The target is a C-type lysozyme inhibitor domain-containing protein from Hyphomicrobiales.

Target sequence: MSATRIPAKLISIFLCFAWPVPMSGSFAAGSPHRVVTCPYLKSGLQFDVPAKFGEMPAIDFDYPAKASQFSLRDGNLLLVAMDESEPSRVRIVISAQLNKTKGTYDGQILVDMGGNQLQLYNGSVHCKVASGAATH

Starting minibinder: KELYDKNGERLVIYKDEDSDITVKEYYDSDDELIAILYFDDNAPFVMVEFYEDGDNIHESYDSDPDLLSETITYEDGTKTITIQ

Predicted structure:
């Protein structure tokens, strides 16, 4: 029996309480920043991890999109970006977890590359998080 | 709700009547479910599920890191979300 798709299941987690996360924060940026690189298809995404928790990374998307959710904590990487013109239209989702054996964040990606119509791509994604200078 | 149909690809969007959660279901051109996204209209919350051949192969969620911490736990085809 699986309850993985039921919105009521989300309600059961109804955020019994939004409590401050006692996570050891990723340190604030100095000169070097953590850089996320997520190849997919023949391209990919590369961006700096924001200095402050809750801030959205500055990502140079191939199309007019805006990051709306970003998290890199507890071995979990989540990025959601929406279309700039149609903010309810999801353009990219990356969800990946740290594979400690390989040192990569392994997971799934969904991309909508369409114009007025959908053009979906989904597949495996393997992201790397490294300390280093951003590529601009 | 909004449906985008090109070569059979579909997006189904609806709002759960029991909550303020907007659900977006993505189907490929073979009418196979590939992902479900859950958005809370009243909080910075997102949950994602990815599917392959009808099986849930990946899921995660997150919200504002300053406000919420939760853990997803799997057991034999069931999903359990635990607040830490």
């Amino acid at each position: 029996m699986s309850a993985t798709r039921i919105p009521a299941k989300l309600i059961s987690i109804f955020l019994c309480f939004a409590w401050p996360v006692p996570m050891s924060g990723s340190f604030a940026a100095g000169s070097p920043h953590r850089v996320v690189t997520c190849p997919y298809l023949k391209s990919g995404l590369q961006f700096d991890v924001p200095a402050k928790f809750g801030e959205m990374p500055a990502i140079d998307f191939d199309y007019p999109a805006k990051a709306s959710q970003f998290s890199l904590r507890d071995g979990n990487l989540l990025l959601v970006a929406m279309d700039e013109s149609e903010p309810s239209r999801v353009r990219i989702v990356i969800s990946a977890q740290l594979n400690k054996t390989k040192g990569t964040y392994d997971g799934q990606i969904l991309v909508d590359m369409g114009g007025n119509q959908l053009q979906l791509y989904n597949g495996s994604v393997h992201c790397k998080v490294a300390s280093g200078a951003a590529t601009h | 709700k909004e449906l985008y149909d090109k070569n059979g690809e579909r997006l189904v969007i609806y709002k759960d009547e029991d909550s303020d959660i907007t659900v977006k279901e993505y189907y490929d051109s073979d009418d196979e479910l590939i992902a479900i996204l859950y958005f809370d209209d009243n909080a910075p919350f997102v949950m994602v599920e990815f599917y392959e051949d009808g099986d849930n192969i990946h899921e995660s969620y997150d919200s504002d890191p300053d406000l919420l911490s939760e853990t997803i736990t799997y057991e034999d085809g069931t999903k359990t979300i635990t607040i830490q």

All structures and binding changes described here are computed predictions, not experimental observations.

## Candidate 1

With Y51D/D62Y/P65Y, the design is expected to be a much weaker binder. The model cannot place it reliably on the target, so the clues come from the parent, the best design so far. There, binder D62 hydrogen-bonds to target S71 and forms a salt bridge with R73, while P65 rests against target F53, G54 and R73. Tyrosines remove that charge pairing and may crowd the loop, though the strand edit Y51D could also contribute.

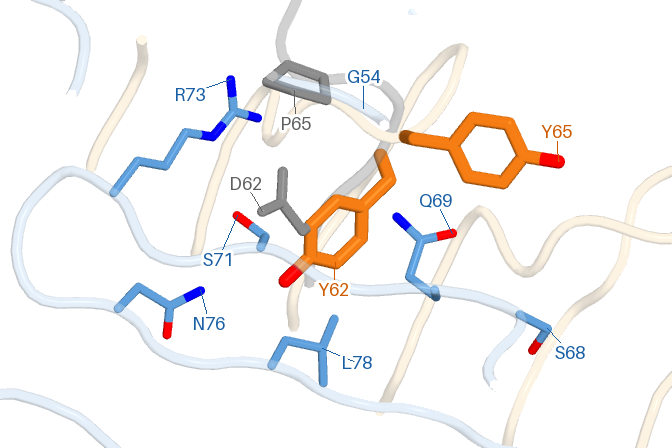
D62Y and P65Y overlaid on the parent's pose near target G54, S71 and R73, with old side chains gray, new ones orange and target residues blue. In every panel, a dashed line is a polar contact in that particular model; the description keeps to bonds found in a majority of the models.

## Candidate 2

A43L/F50L/I81M is also predicted to bind far more weakly, with no dependable pose. Of these binder positions, only F50 steadily touches the target, reaching from a strand to V93, Q108, I109 and L110. Leucine may cover this largely hydrophobic patch less well, but the edit is not tested alone.

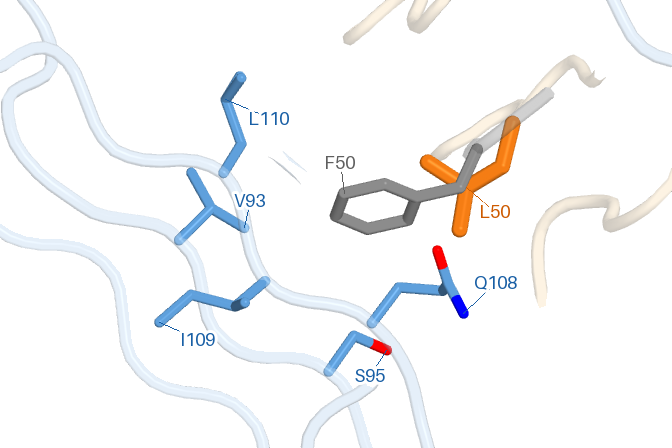
F50L superimposed on the parent's pose, beside target V93, Q108, I109 and L110.

## Candidate 3

L33Q alone is expected to make a much weaker binder. Binder L33 sits in a loop with no persistent target contact, so the interface does not explain why the pose becomes uncertain. The leucine might support the binder's own fold.

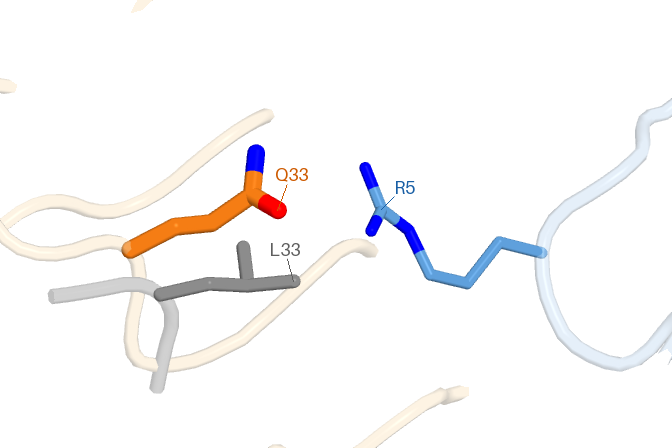
L33Q overlaid on the parent's pose, with target R5.

## Candidate 4

Predicted binding drops sharply for Y4K/L33I/E49S, again leaving the pose unresolved. In the parent, binder Y4 only grazes target Q117 and L118, and the other two positions have no steady contact. The cause is unclear, although L33 has changed here too.

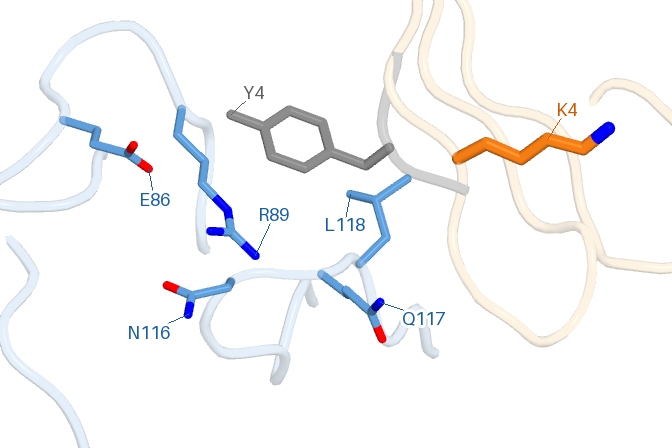
Y4K placed on the parent's pose, near target Q117 and L118.

## Candidate 5

P44T/F45R/F50L gives what should be a far weaker binder, by the model's estimate, and no reliable complex. The binder again loses the F50 ring. It also trades a rigid proline that brushes target Q69 for threonine and gains a charge in the same loop. Any of these could matter.

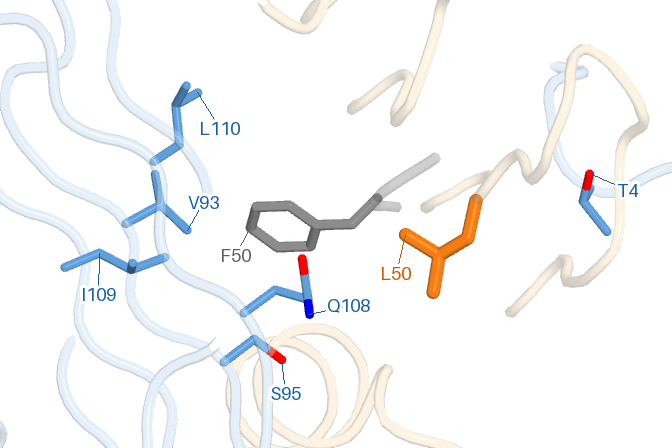
F50L laid over the parent's pose, with target V93, S95 and L110.

## Candidate 6

For D18N/Y26I/F50Y, the prediction is much weaker binding, with an uncertain pose. Binder D18 is not a steady contact, but Y26 lies against target L110 and L120. Shrinking Y26 while adding a hydroxyl to F50 may disturb the hydrophobic packing around L110 from both positions.

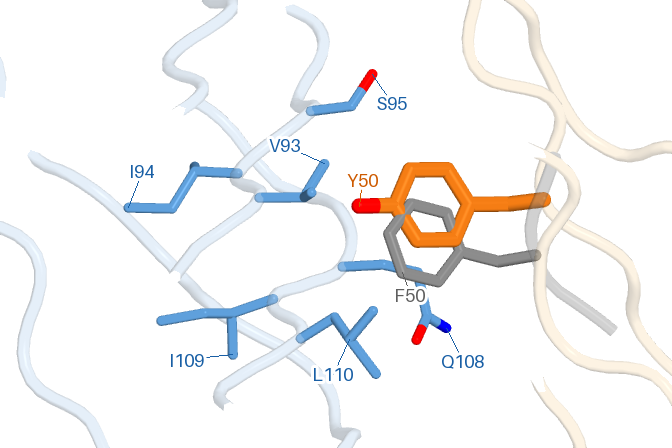
F50Y with target V93, Q108, I109 and L110.

## Candidate 7

D16V/V48P/Y61I is expected to be a much weaker binder and cannot be positioned with confidence. In the parent, binder V48 meets target L78 and V93, while D16 and Y61 contribute little direct contact. Proline is a plausible culprit, since it lacks the backbone NH that strands use to pair.

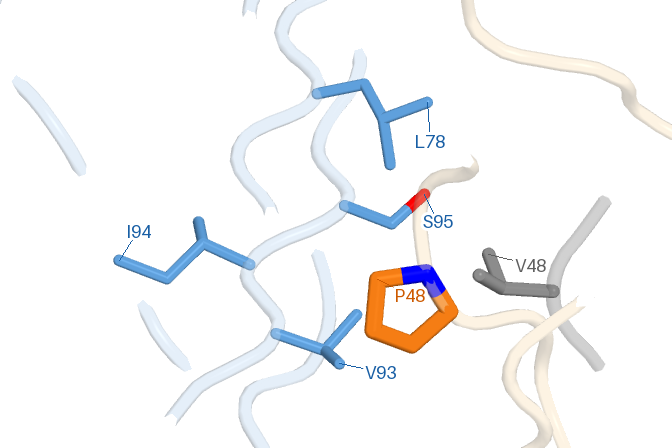
V48P overlaid on the parent's pose, near target L78 and V93.

## Candidate 8

E9Q/D16N/Y51S yields a weaker predicted binder. Like the glutamate before it, binder Q9 touches target L120 and hydrogen-bonds to its backbone. N16 makes no steady contact, and S51 only skims target Q108.

The pose shifts, however. Binder F50 gains contact with target S95, but F39 leaves V80, I57 leaves Q108, and H58 loses its bond to the S95 backbone. These indirect losses may explain the decline. None of the edits so far is carried forward.

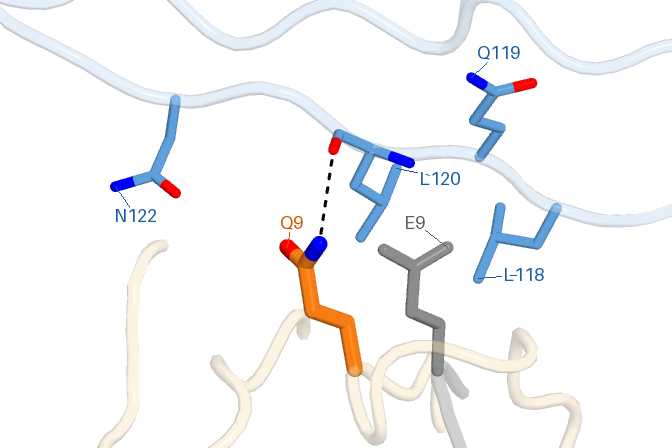
E9Q beside target L118, Q119 and L120.

## Candidate 9

With F45L, the design is expected to be a stronger binder. The binder's loop phenylalanine had no steady target contact, whereas leucine nestles against target V80 and its backbone hydrogen-bonds to Q69. The smaller side chain probably lets the loop settle closer.

In the shifted pose, binder P44 and D62 also engage target Q69, while the F39–V80, V46–Q69 and V48–V93 contacts between binder and target disappear. This candidate becomes the parent.

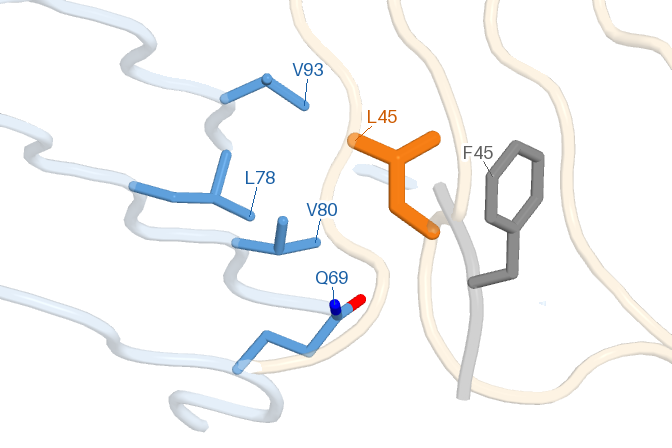
F45L near target Q69 and V80, with the old binder laid onto the new pose.

## Candidate 10

P65S makes for a much stronger binder in the prediction. By now, binder P65 only brushes target R73 and D74. Serine hydrogen-bonds to target Q69, something proline's side chain cannot do, and probably frees the loop backbone as well.

The pose moves again. Binder E52 gains hydrogen bonds to target Q108 and S124, and E59 to S95. Meanwhile F50 leaves target I109 and L110, and H58 loses its bond to the S95 backbone. The benefit thus seems to extend well beyond the serine. P65S joins F45L in the parent.

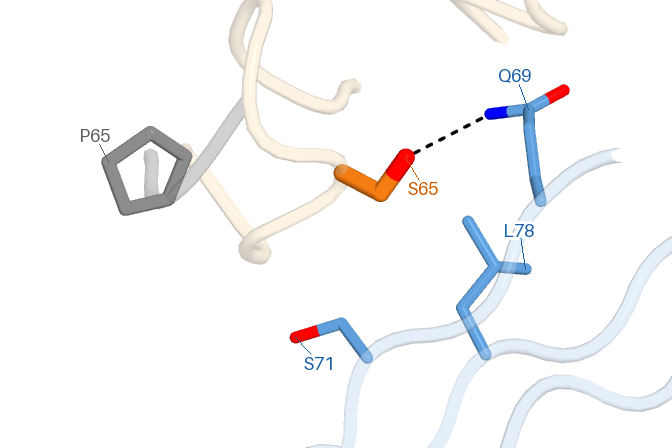
P65S near target Q69, S71 and L78, with the old binder superimposed on the new pose.

## Candidate 11

E9L/L45F/E59L is expected to be a far weaker binder. Binder L9 still touches target L120 but cannot hydrogen-bond to its backbone through the side chain, and L59 gives up the bond to S95. Restoring phenylalanine at 45 removes the contacts with target Q69 and V80, consistent with candidate 9. Binder P44 also leaves target Q69, and D5 leaves L118. The parent stays.

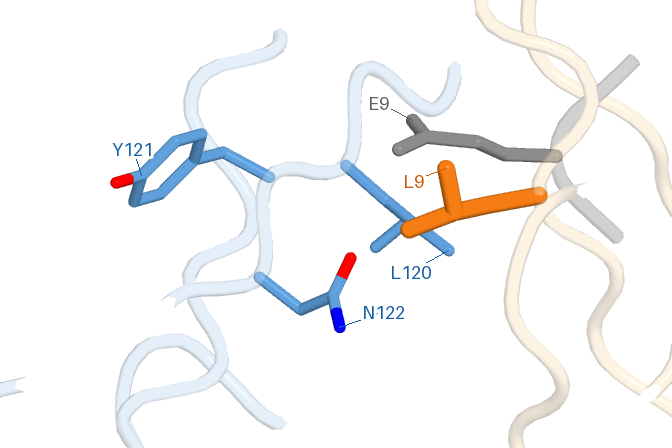
E9L near target L120 and N122, with the old binder overlaid on the new pose.

## Candidate 12

I57M/D64E/S65N leaves predicted binding about the same. Binder M57 touches target Q108 as isoleucine did. N65 preserves the hydrogen bond to target Q69 and adds contact with L78, suggesting that another small polar residue can serve here. E64 reaches target F53 and forms a salt bridge with R73, yet the extra contacts bring no clear gain. The edits are dropped.

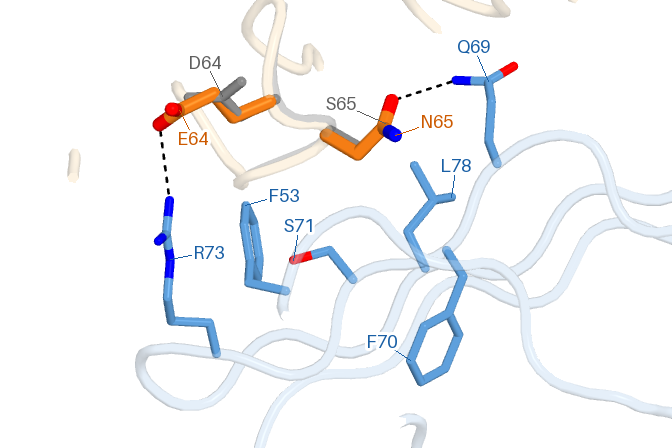
S65N and D64E with target F53, Q69, R73 and L78.

## Candidate 13

A stronger binder is expected from D5S/E9Q/E59S. Binder S5 retains contact with target L118, Q9 keeps the bond to the L120 backbone, and S59 loses the bond to S95. Elsewhere, the binder's S65 backbone gains a hydrogen bond to target N76, and binder Q84 gains one to the D74 backbone.

The local contacts do not explain the improvement. Each edit removes a negative charge, which might help, but E9Q also appeared in candidate 8, so none can be credited individually. All three enter the parent.

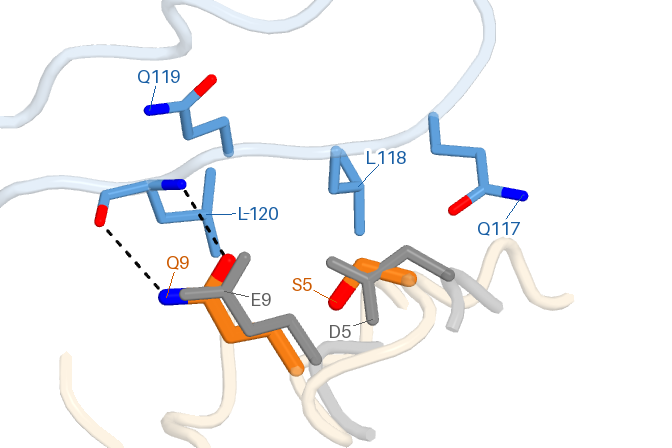
E9Q and D5S beside target Q117, L118 and L120.

## Candidate 14

Y26W/D64N/D66T is predicted to be a weaker binder. Binder W26 keeps target L110 and L120 and extends to V90 and V111, with a shift in pose. But T66 loses aspartate's salt bridge to target R73 and hydrogen bond to S71. The binder backbone also loses its bonds from position 64 to R73 and from 65 to N76. These polar losses may outweigh the extra packing, and the parent is retained.

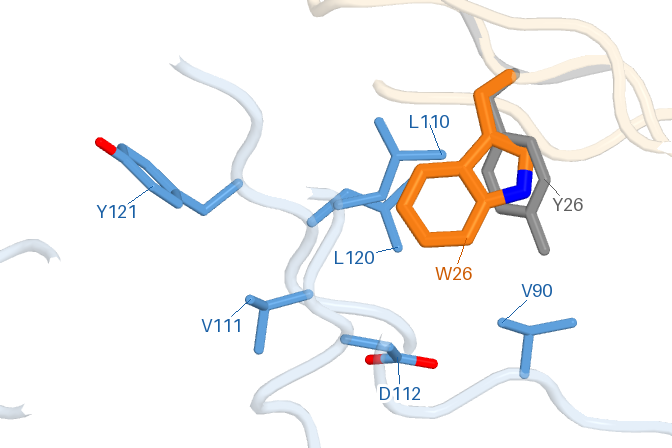
Y26W near target V90, L110, V111 and L120, with the old binder laid onto the new pose.

## Candidate 15

With F50Y/E52D/L67T, the expected result is a much weaker binder. Binder Y50 gains a hydrogen bond to the backbone of target V93. However, D52 loses glutamate's bonds to target Q108 and S124, probably because it is too short, and T67 no longer touches N76, though L68 now does. Hydrogen bonds from binder Y61, D64 and S65 to target S95, R73 and Q69, respectively, also vanish. These edits are not kept.

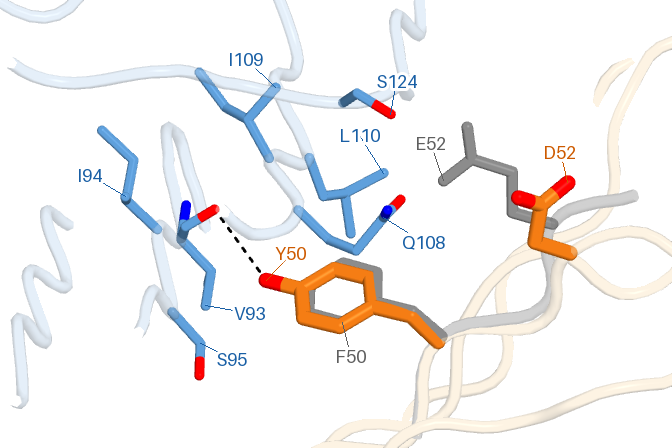
F50Y and E52D with target V93, Q108 and S124.

## Candidate 16

K6R is expected to be neither a stronger nor a weaker binder. Both long, positive side chains lie against target Q117 from a binder loop, so the parent keeps its lysine.

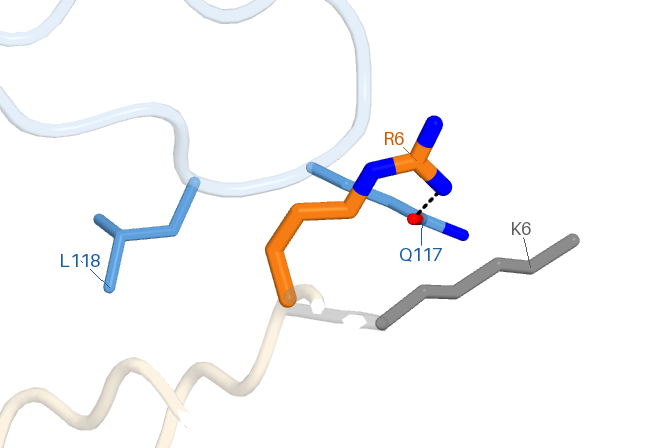
K6R next to target Q117 and L118.

## What this target wants

The best design is candidate 13, carrying D5S/E9Q/F45L/E59S/P65S. It has a confidently modelled interface and is expected to be a much stronger binder than the start.

Final sequence: KELYSKNGQRLVIYKDEDSDITVKEYYDSDDELIAILYFDDNAPLVMVEFYEDGDNIHSSYDSDSDLLSETITYEDGTKTITIQ

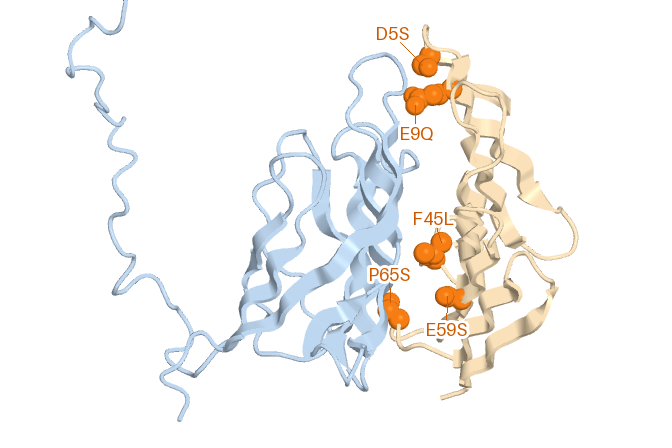
The final complex, with the target pale blue, the binder pale orange and side chains that differ from the start as orange spheres.

The predictions favor hydrophobic contact across the target's strands: binder Y26 on L110 and L120, L37 and F39 around V90, and L45 on V80. The clearest single-edit lessons are leucine rather than phenylalanine at binder position 45, and a small polar residue rather than proline at 65. Both bring hydrogen bonds to target Q69.

Evidence from combined edits is less certain, but favors polar partners around that patch: glutamine or glutamate at binder 9 for the target's L120 backbone, a long glutamate at 52 for Q108 and S124, and aspartate at 66 for S71 and R73.

The predictions argue against losing those polar groups, putting proline in the strand at binder 48, or casually replacing F50, Y26 or L33, even though L33 makes no steady target contact. Extra contacts alone do not guarantee stronger predicted binding.